How does a protein grip a surface made mostly of strands and loops, where greasy side chains sit among polar and charged ones? It has to cover the greasy parts while repaying each polar group for the water it displaces. That is the problem posed by this site on Prp, the ribosomal processing cysteine protease of Mageeibacillus indolicus.

The target sequence: MITVTFHSLAAESQLNGFSLVGHAGYAKPGQPDIVCAALTALSTGTIGTLQDILQVPIAYEVEDGNIACMVRTDGLDAGKLHDVDLILRSLQLAVQQIELSYGDEYVKIN

The starting binder, a nanobody: QVQLVESGGGLVQAGGSLRLSCAASGSDLSEFLHGWYRQAPGKQRELVAAIFISDFADYADSVKGRFTLSRDNAKNTVYLQMNSLKPEDTAVYYCNVAYQKDYWGQGTQVTVSS

Folding the sequences together gives this model.
């Protein structure tokens, strides 16, 4: 199972990061796991959008069973903070669709 | 129930040091991303430092080189060592962990006088 968590600046506030921990366990041994592949593509694509398109400062890890990204929010104006929140909520919606499609035994969003 | 308790805040003169602690209870949080945030009066809360599962720590530019984030997994505790403090570091400091949801401490006041 992959546990997906979104970080916020404060309770009920703008999102500033995400974490994916674990493995889906959907595939048979020796076969590609399409659930893991989908979440990796979505999460690394989001990292690329934040870094290369929006060009905000980030820190991230991409390792087996551990993908996490945090946006450095000091010095960002309200427009940049808004755009970060929108990008991360788009990822959140996409993960929710994967959870609905495959079940929460493989992907659980918090 | 997961609970986070910050401690170590206080009043200090500029150039001084403080060490903040964030003790977690109710679950083992040693393998989760932890963050320290701060909020000055009239300002938005901002990320100060984050420590990743690998123990990689990242810092806001305004505190890099002065603040050090570390983790003691045996005590389920994260520390923020704050050196060379400046009046602009005055804020309420909050610890955060993203476990099954976002968990926040109550906050600890840091006041740096000139």
């Amino acid at each position: 199972m992959i546990t997906v968590t979104f970080h916020s600046l404060a309770a009920e506030s703008q999102l500033n990061g995400f974490s994916l921990v674990g493995h889906a366990g959907y595939a048979k041994p020796g076969q590609p796991d399409i659930v893991c592949a989908a979440l990796t593509a979505l999460s690394t694509g989001t990292i690329g959008t934040l870094q290369d398109i929006l060009q905000v400062p980030i820190a991230y890890e991409v390792e087996d069973g551990n993908i996490a990204c945090m946006v450095r929010t000091d010095g960002l104006d309200a427009g940049k903070l808004h755009d970060v929140d929108l990008i991360l909520r788009s990822l959140q919606l996409a993960v929710q669709q994967i959870e609905l499609s495959y079940g929460d035994e493989y992907v659980k969003i918090n | 129930q997961v609970q986070l308790v910050e401690s170590g805040g206080g009043l200090v003169q500029a150039g001084g040091s403080l060490r903040l602690s964030c003790a977690a209870s109710g679950s083992d949080l040693s393998e989760f991303l932890h963050g320290w945030y701060r909020q000055a009066p009239g300002k938005q809360r901002e990320l100060v430092a984050a420590i990743f599962i690998s123990d990689f720590a990242d810092y806001a530019d305004s505190v890099k080189g002065r603040f050090t984030l570390s983790r003691d997994n045996a005590k389920n505790t994260v520390y923020l060592q704050m050196n060379s403090l400046k009046p602009e570091d005055t804020a309420v400091y909050y610890c955060n962990v993203a476990y099954q949801k976002d968990y926040w401490g109550q906050g600890t006041q840091v006041t740096v006088s000139s």

Numbering runs sequentially along each chain, without an antibody scheme. Every structure and outcome here is computed by modelling rather than measured.

At the start, the binder's CDR2 loop lies against target residues from A59 to R72, CDR3 meets the strand carrying target T5 and H7, and the framework reaches target L9 and A10. Each candidate makes its replacements in the incumbent, the best design so far. Residues are the binder's unless marked as the target's.

Q: Do Q100E and D102Q leave binding unchanged?

A: No, predicted binding goes up, and this candidate becomes the incumbent. In CDR3, E100 keeps the backbone hydrogen bond to target N110. Like the aspartate before it, Q102 rests against target H7 and hydrogen bonds to target S8. A negative charge has moved, but the unchanged contacts don't explain the gain.

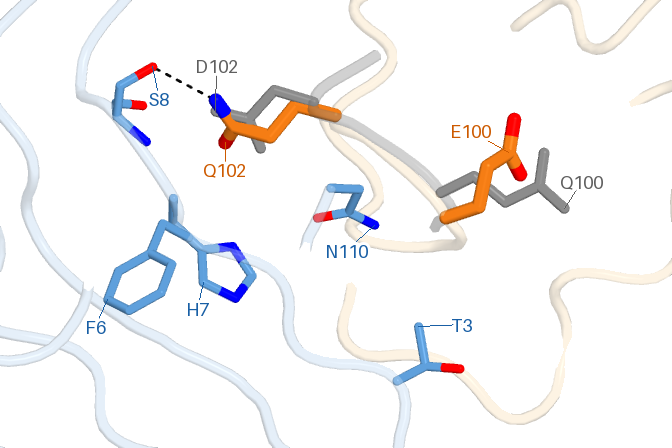
Q100E and D102Q near target H7, S8 and N110, with old side chains gray, new ones orange and target residues blue. Only one of the repeated predictions is pictured each time, with dashes for its possible hydrogen bonds; the discussion ignores those that don't recur across predictions.

Q: What do S54E and Y99W do to the strength of the complex?

A: They weaken it sharply in the model. S54 in CDR2 hydrogen bonds to target E61, whereas E54 finds no steady partner, perhaps because the acids repel. In CDR3, W99 only grazes target T5 and V21, losing the tyrosine's backbone bond to T5.

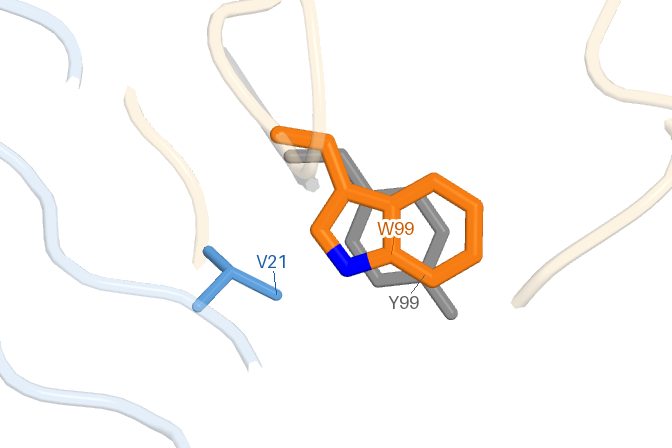
Y99W near target V21, with the old binder laid onto the new pose.

Q: Any binding benefit from I53L and E100R?

A: None. They are a large predicted liability. L53 in CDR2 adds target V21 to its contact with target N66, and R100 reaches target T3 while keeping its backbone bond. However, Y99 loses its backbone bond to target T5, which may outweigh the added contact.

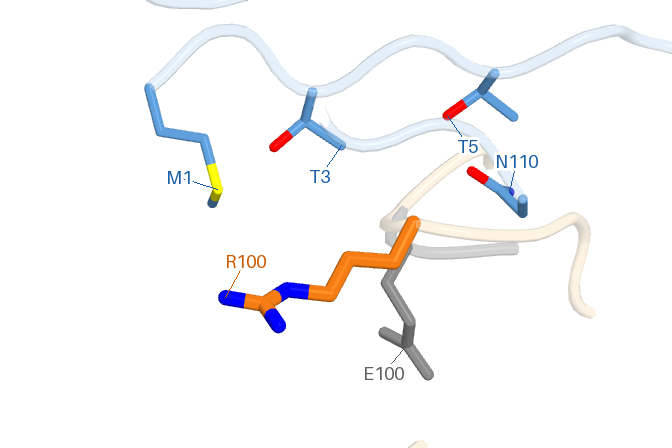
E100R beside target T3, T5 and N110.

Q: Do A50L and D58E leave binding unchanged?

A: No, predicted binding falls steeply, and the model cannot place the binder reliably. In the incumbent's CDR2, A50 just brushes target M70 and D58 forms a salt bridge with target R72. Both replacements are longer, so crowding is plausible.

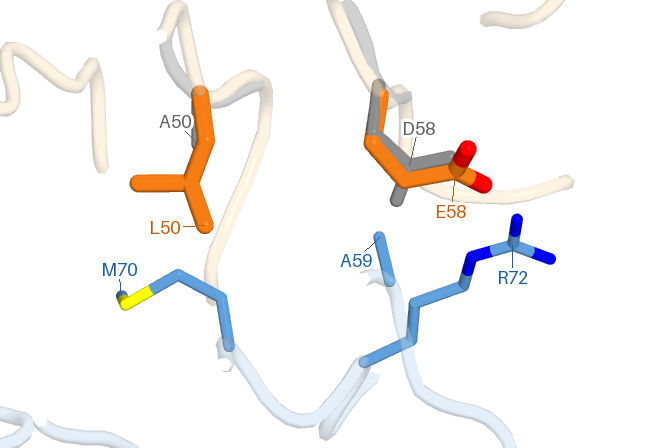
A50L and D58E near target A59, M70 and R72, laid onto the earlier design's pose.

Q: What do F52G, F56I and D58N do to the strength of the complex?

A: They are predicted to weaken it greatly, leaving the pose uncertain. F52 normally spreads across target A59, Y60, E61, A68 and M70, a patch glycine cannot cover. The candidate also gives up the F56 ring beside target A59 and the charge facing target R72, so the blame can't be apportioned.

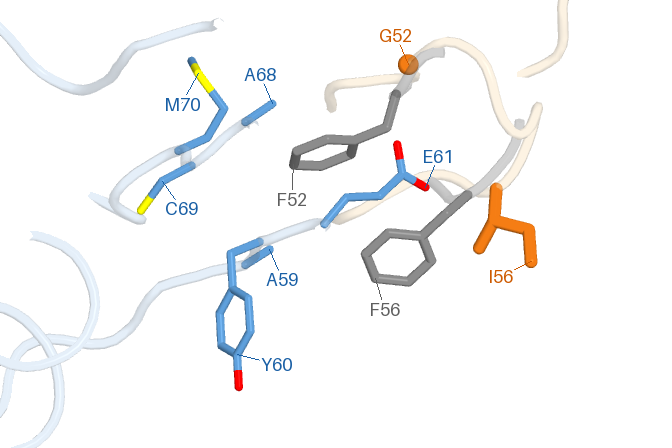
F52G and F56I near target A59, Y60, E61 and M70, laid onto the earlier design's pose.

Q: Any binding benefit from S54R, A98V and Y99D?

A: None, the prediction is worse. R54 trades the hydrogen bond with target E61 for a salt bridge with target E63, and V98 sits closer than alanine against target T5 and H7. But the backbone bond to target T5 shifts from position 99 to E100, and I53 leaves target N66. The new contacts apparently don't compensate.

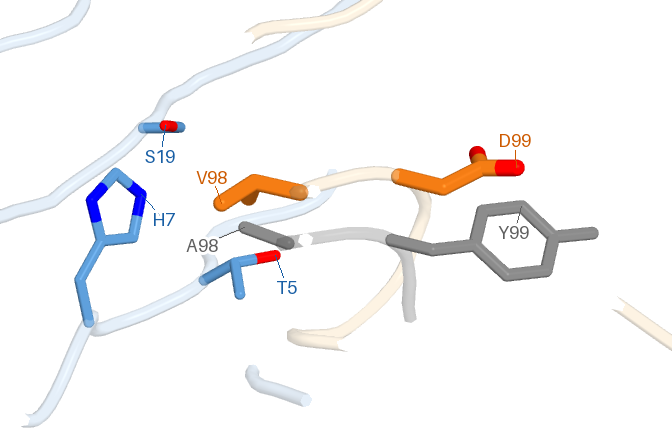
A98V and Y99D beside target T5, H7 and S19.

Q: Do L33G, F56I and Y99K leave binding unchanged?

A: No, modelled binding drops sharply, with no dependable pose. Glycine removes the CDR1 leucine that leans on target M70, while the other replacements alter residues meeting target A59 and T5. Lost nonpolar cover is one possible cause.

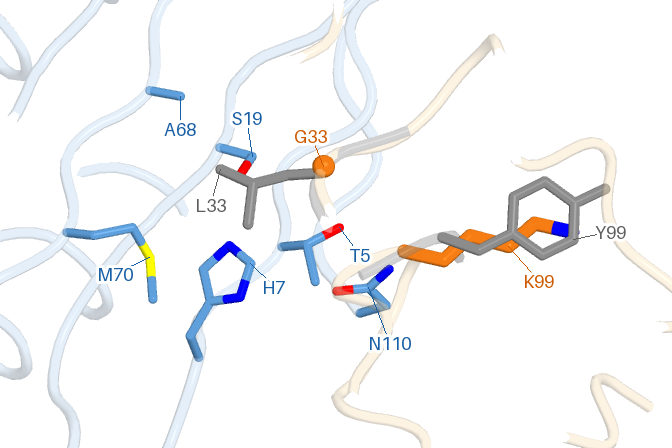
L33G and Y99K near target T5, H7 and M70, laid onto the earlier design's pose.

Q: What do F52I and A98S do to the strength of the complex?

A: The model has it much weaker and settles on no clear arrangement. A98 makes only light contact with target T5 and H7, so suspicion falls on position 52, where a branched chain replaces a broad, flat ring.

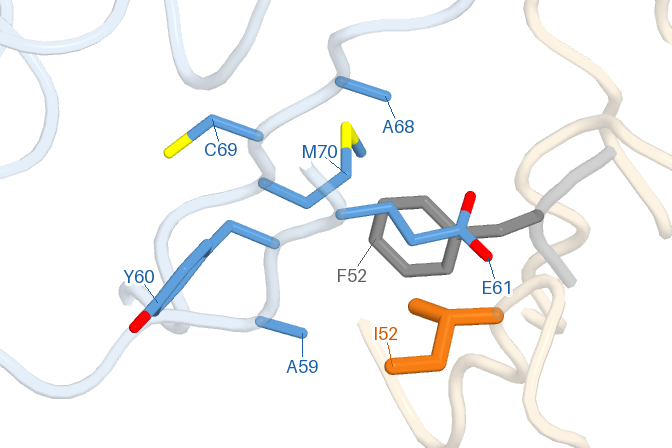
F52I by target A59, Y60, E61, A68 and M70.

Q: Any binding benefit from F52Y and I53T?

A: None. They are a predicted liability. Y52 covers the same patch and adds hydrogen bonds to the backbone of target A59 and M70, while T53 bonds to target E61 and N66. The contacts alone don't explain the loss, though burying polar groups can cost more than their bonds return.

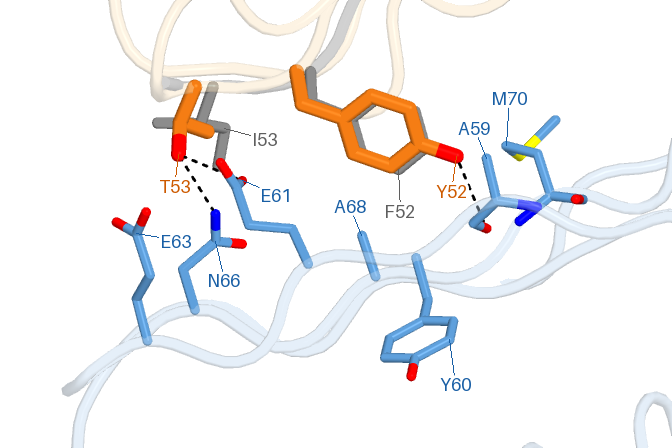
F52Y and I53T among target A59, E61, N66 and M70.

Q: Do F32S and I53R leave binding unchanged?

A: No, computed binding rises, giving a new incumbent. Position 32 in CDR1 has no steady target contact before or after. R53 keeps target N66, reaches target V21 and gains a backbone bond to target E61. Arginine's long stem can pack while its tip stays wet, which may help, though its effect isn't isolated.

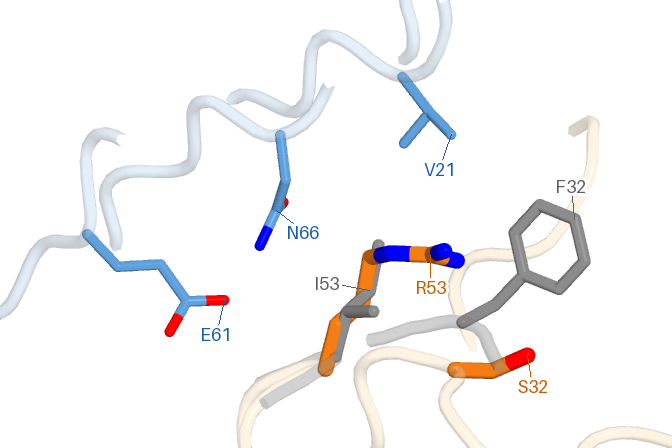
F32S and I53R, shown with target V21, E61 and N66.

Q: What do D28T, A98I and K101G do to the strength of the complex?

A: They strengthen it in the model and are carried forward. Position 28 stays clear of the target. I98 nestles against target T5 and H7, which alanine hardly reaches, and G101 swaps lysine's contact with target N110 for a backbone bond to target T5. Closer fit along this strand may outweigh the loss of the E100 bond to target N110 and of L33's contact with target H7.

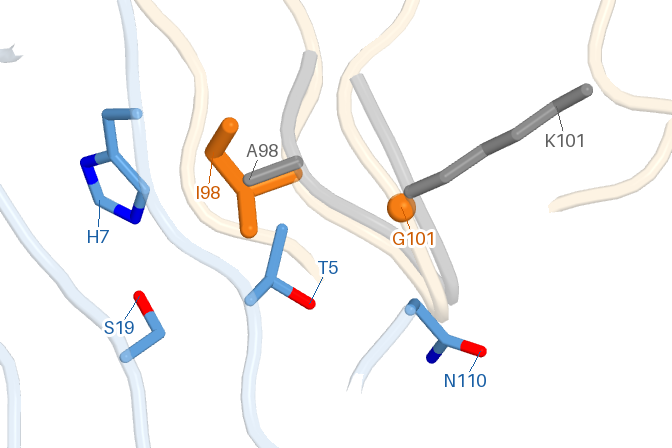
A98I and K101G beside target T5, H7, S19 and N110.

Q: Any binding benefit from F52I and R53T?

A: None. Predicted binding is far worse and the placement is unreliable. The ring over target A59 and M70 goes, along with the arginine reaching target V21, which probably leaves CDR2 with too little grip.

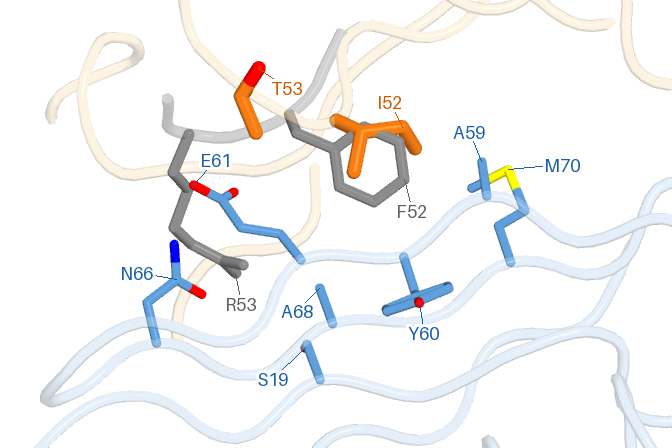
F52I and R53T near target A59, E61, N66 and M70.

Q: Do A50I and Q102P leave binding unchanged?

A: No, binding is expected to fall a long way. I50 still touches target M70, but P102 loses the hydrogen bonds to target S8 and scarcely meets target H7. Proline has no hydrogen to donate and stiffens the backbone, which might also explain why framework Y37 and Q44 lose their bonds to target N16 and Q14.

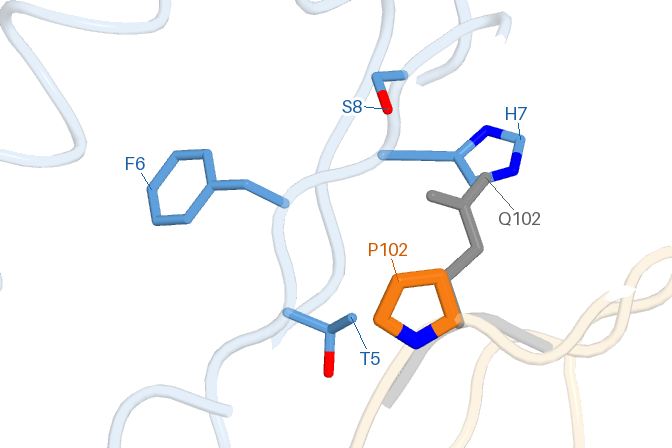
Q102P beside target H7 and S8.

Q: What do F52I and Y59Q do to the strength of the complex?

A: They weaken the modelled complex severely. I52 retains target A59, Y60 and E61 but falls short of target A68 and M70. In CDR2, Q59 lacks the tyrosine's backbone bond to target R72, and framework contacts with target L9, A10 and Q14 slip too.

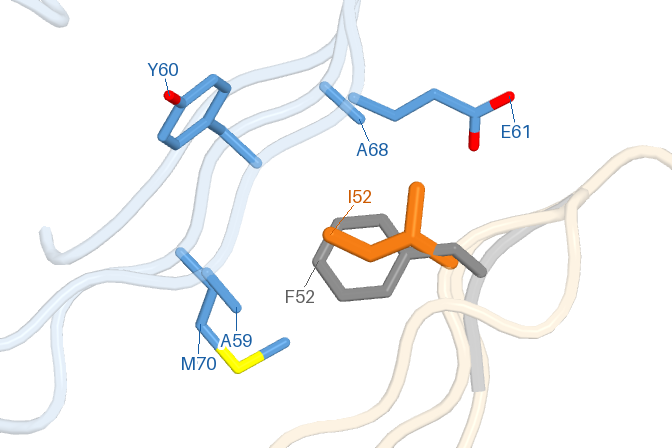
F52I against target A59, Y60, E61, A68 and M70.

Q: Any binding benefit from F56N and I98D?

A: No notable benefit or harm is predicted, so the incumbent stays. Position 56 skims the target either way. D98 keeps contact with target T5 and H7 and adds hydrogen bonds to target H7 and S19, suggesting that these polar neighbors can accommodate an acid.

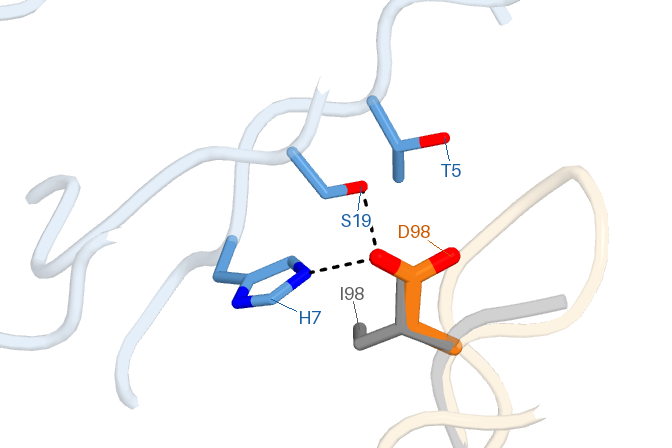
I98D beside target T5, H7 and S19.

Q: Do F52L and I98P leave binding unchanged?

A: No, predicted binding declines heavily. L52 holds only target Y60 and E61, P98 loses target T5, and Q44 leaves target L9 and Q14. Leucine, though hydrophobic, seems unable to match the ring's reach.

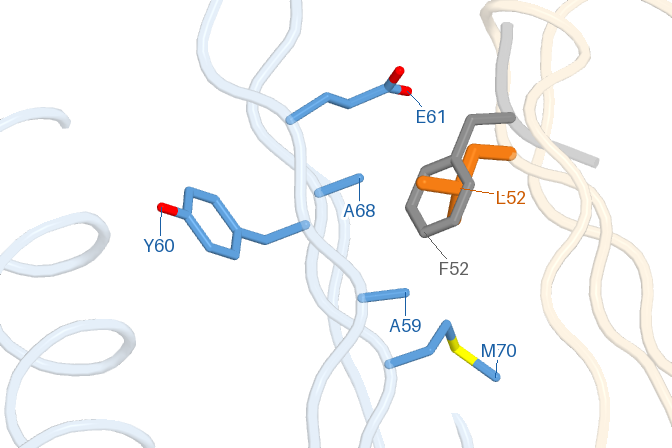
F52L with target A59, Y60, E61, A68 and M70.

Q: What do L33M and D58F do to the strength of the complex?

A: They weaken it, by prediction. M33 adds target H7 to its contact with target M70. F58 lies against target A59, M70 and R72 but forfeits the salt bridge, and the extra packing may be a poor substitute.

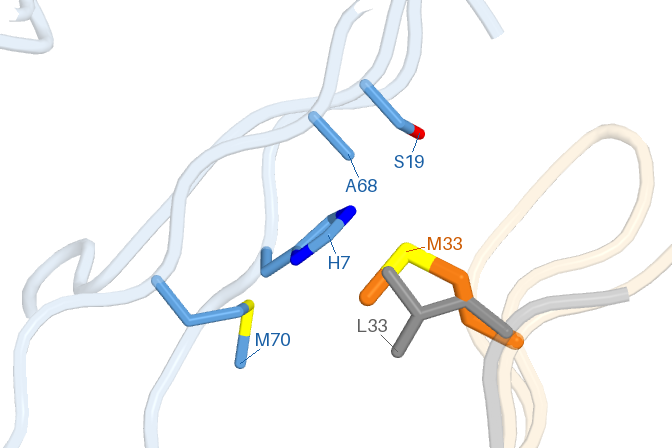
L33M near target H7 and M70.

Q: Any binding benefit from L33V, I98Y and E100N?

A: None, the computed result is worse. The shorter V33 loses target M70, while Y98 extends to it and keeps target T5 and H7. Position 100 remains peripheral. Q44 and R45 also lose target Q14 and A10, hinting at a shifted fit.

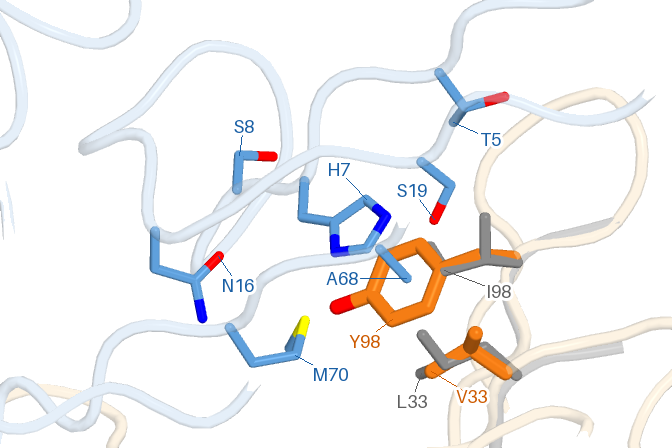
L33V and I98Y near target T5, H7 and M70.

The best design overall carries D28T, F32S, I53R, A98I, Q100E, K101G and D102Q. Its predicted binding is far better than the start's, with a confidently modelled interface.

Its sequence: QVQLVESGGGLVQAGGSLRLSCAASGSTLSESLHGWYRQAPGKQRELVAAIFRSDFADYADSVKGRFTLSRDNAKNTVYLQMNSLKPEDTAVYYCNVIYEGQYWGQGTQVTVSS

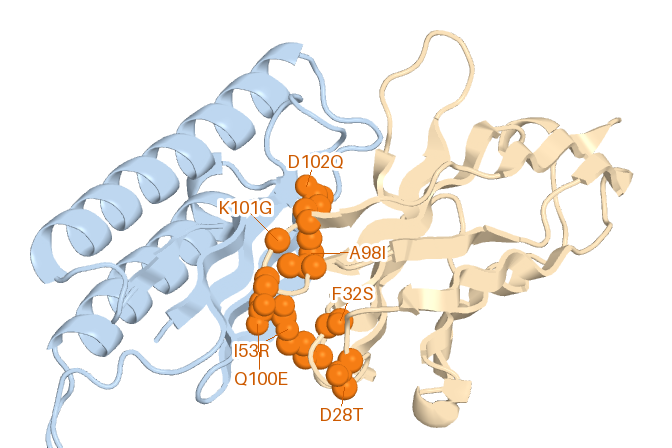
The final complex, with the target pale blue, the binder pale orange and side chains that differ from the start as orange spheres.

So what does this target want? The predictions favor a nonpolar center around target M70, with phenylalanine at 52, leucine at 33 and 47, and a small alanine at 50. Around it, they favor arginine at 53 by target V21 and N66, serine at 54 for target E61, and aspartate at 58 for target R72. Along the target's T5 to S8 strand, they favor isoleucine or aspartate at 98, glycine at 101 with its backbone bond, and hydrogen-bonding glutamine at 102. Framework Y37, Q44, R45 and W104 hold the loop around target L9 and A10.

Since replacements come in groups, these preferences are inferences. The predictions argue against losing the ring at 52, enlarging 50, replacing Y99, putting proline at 98 or 102, and assuming that more contacts mean a better binder.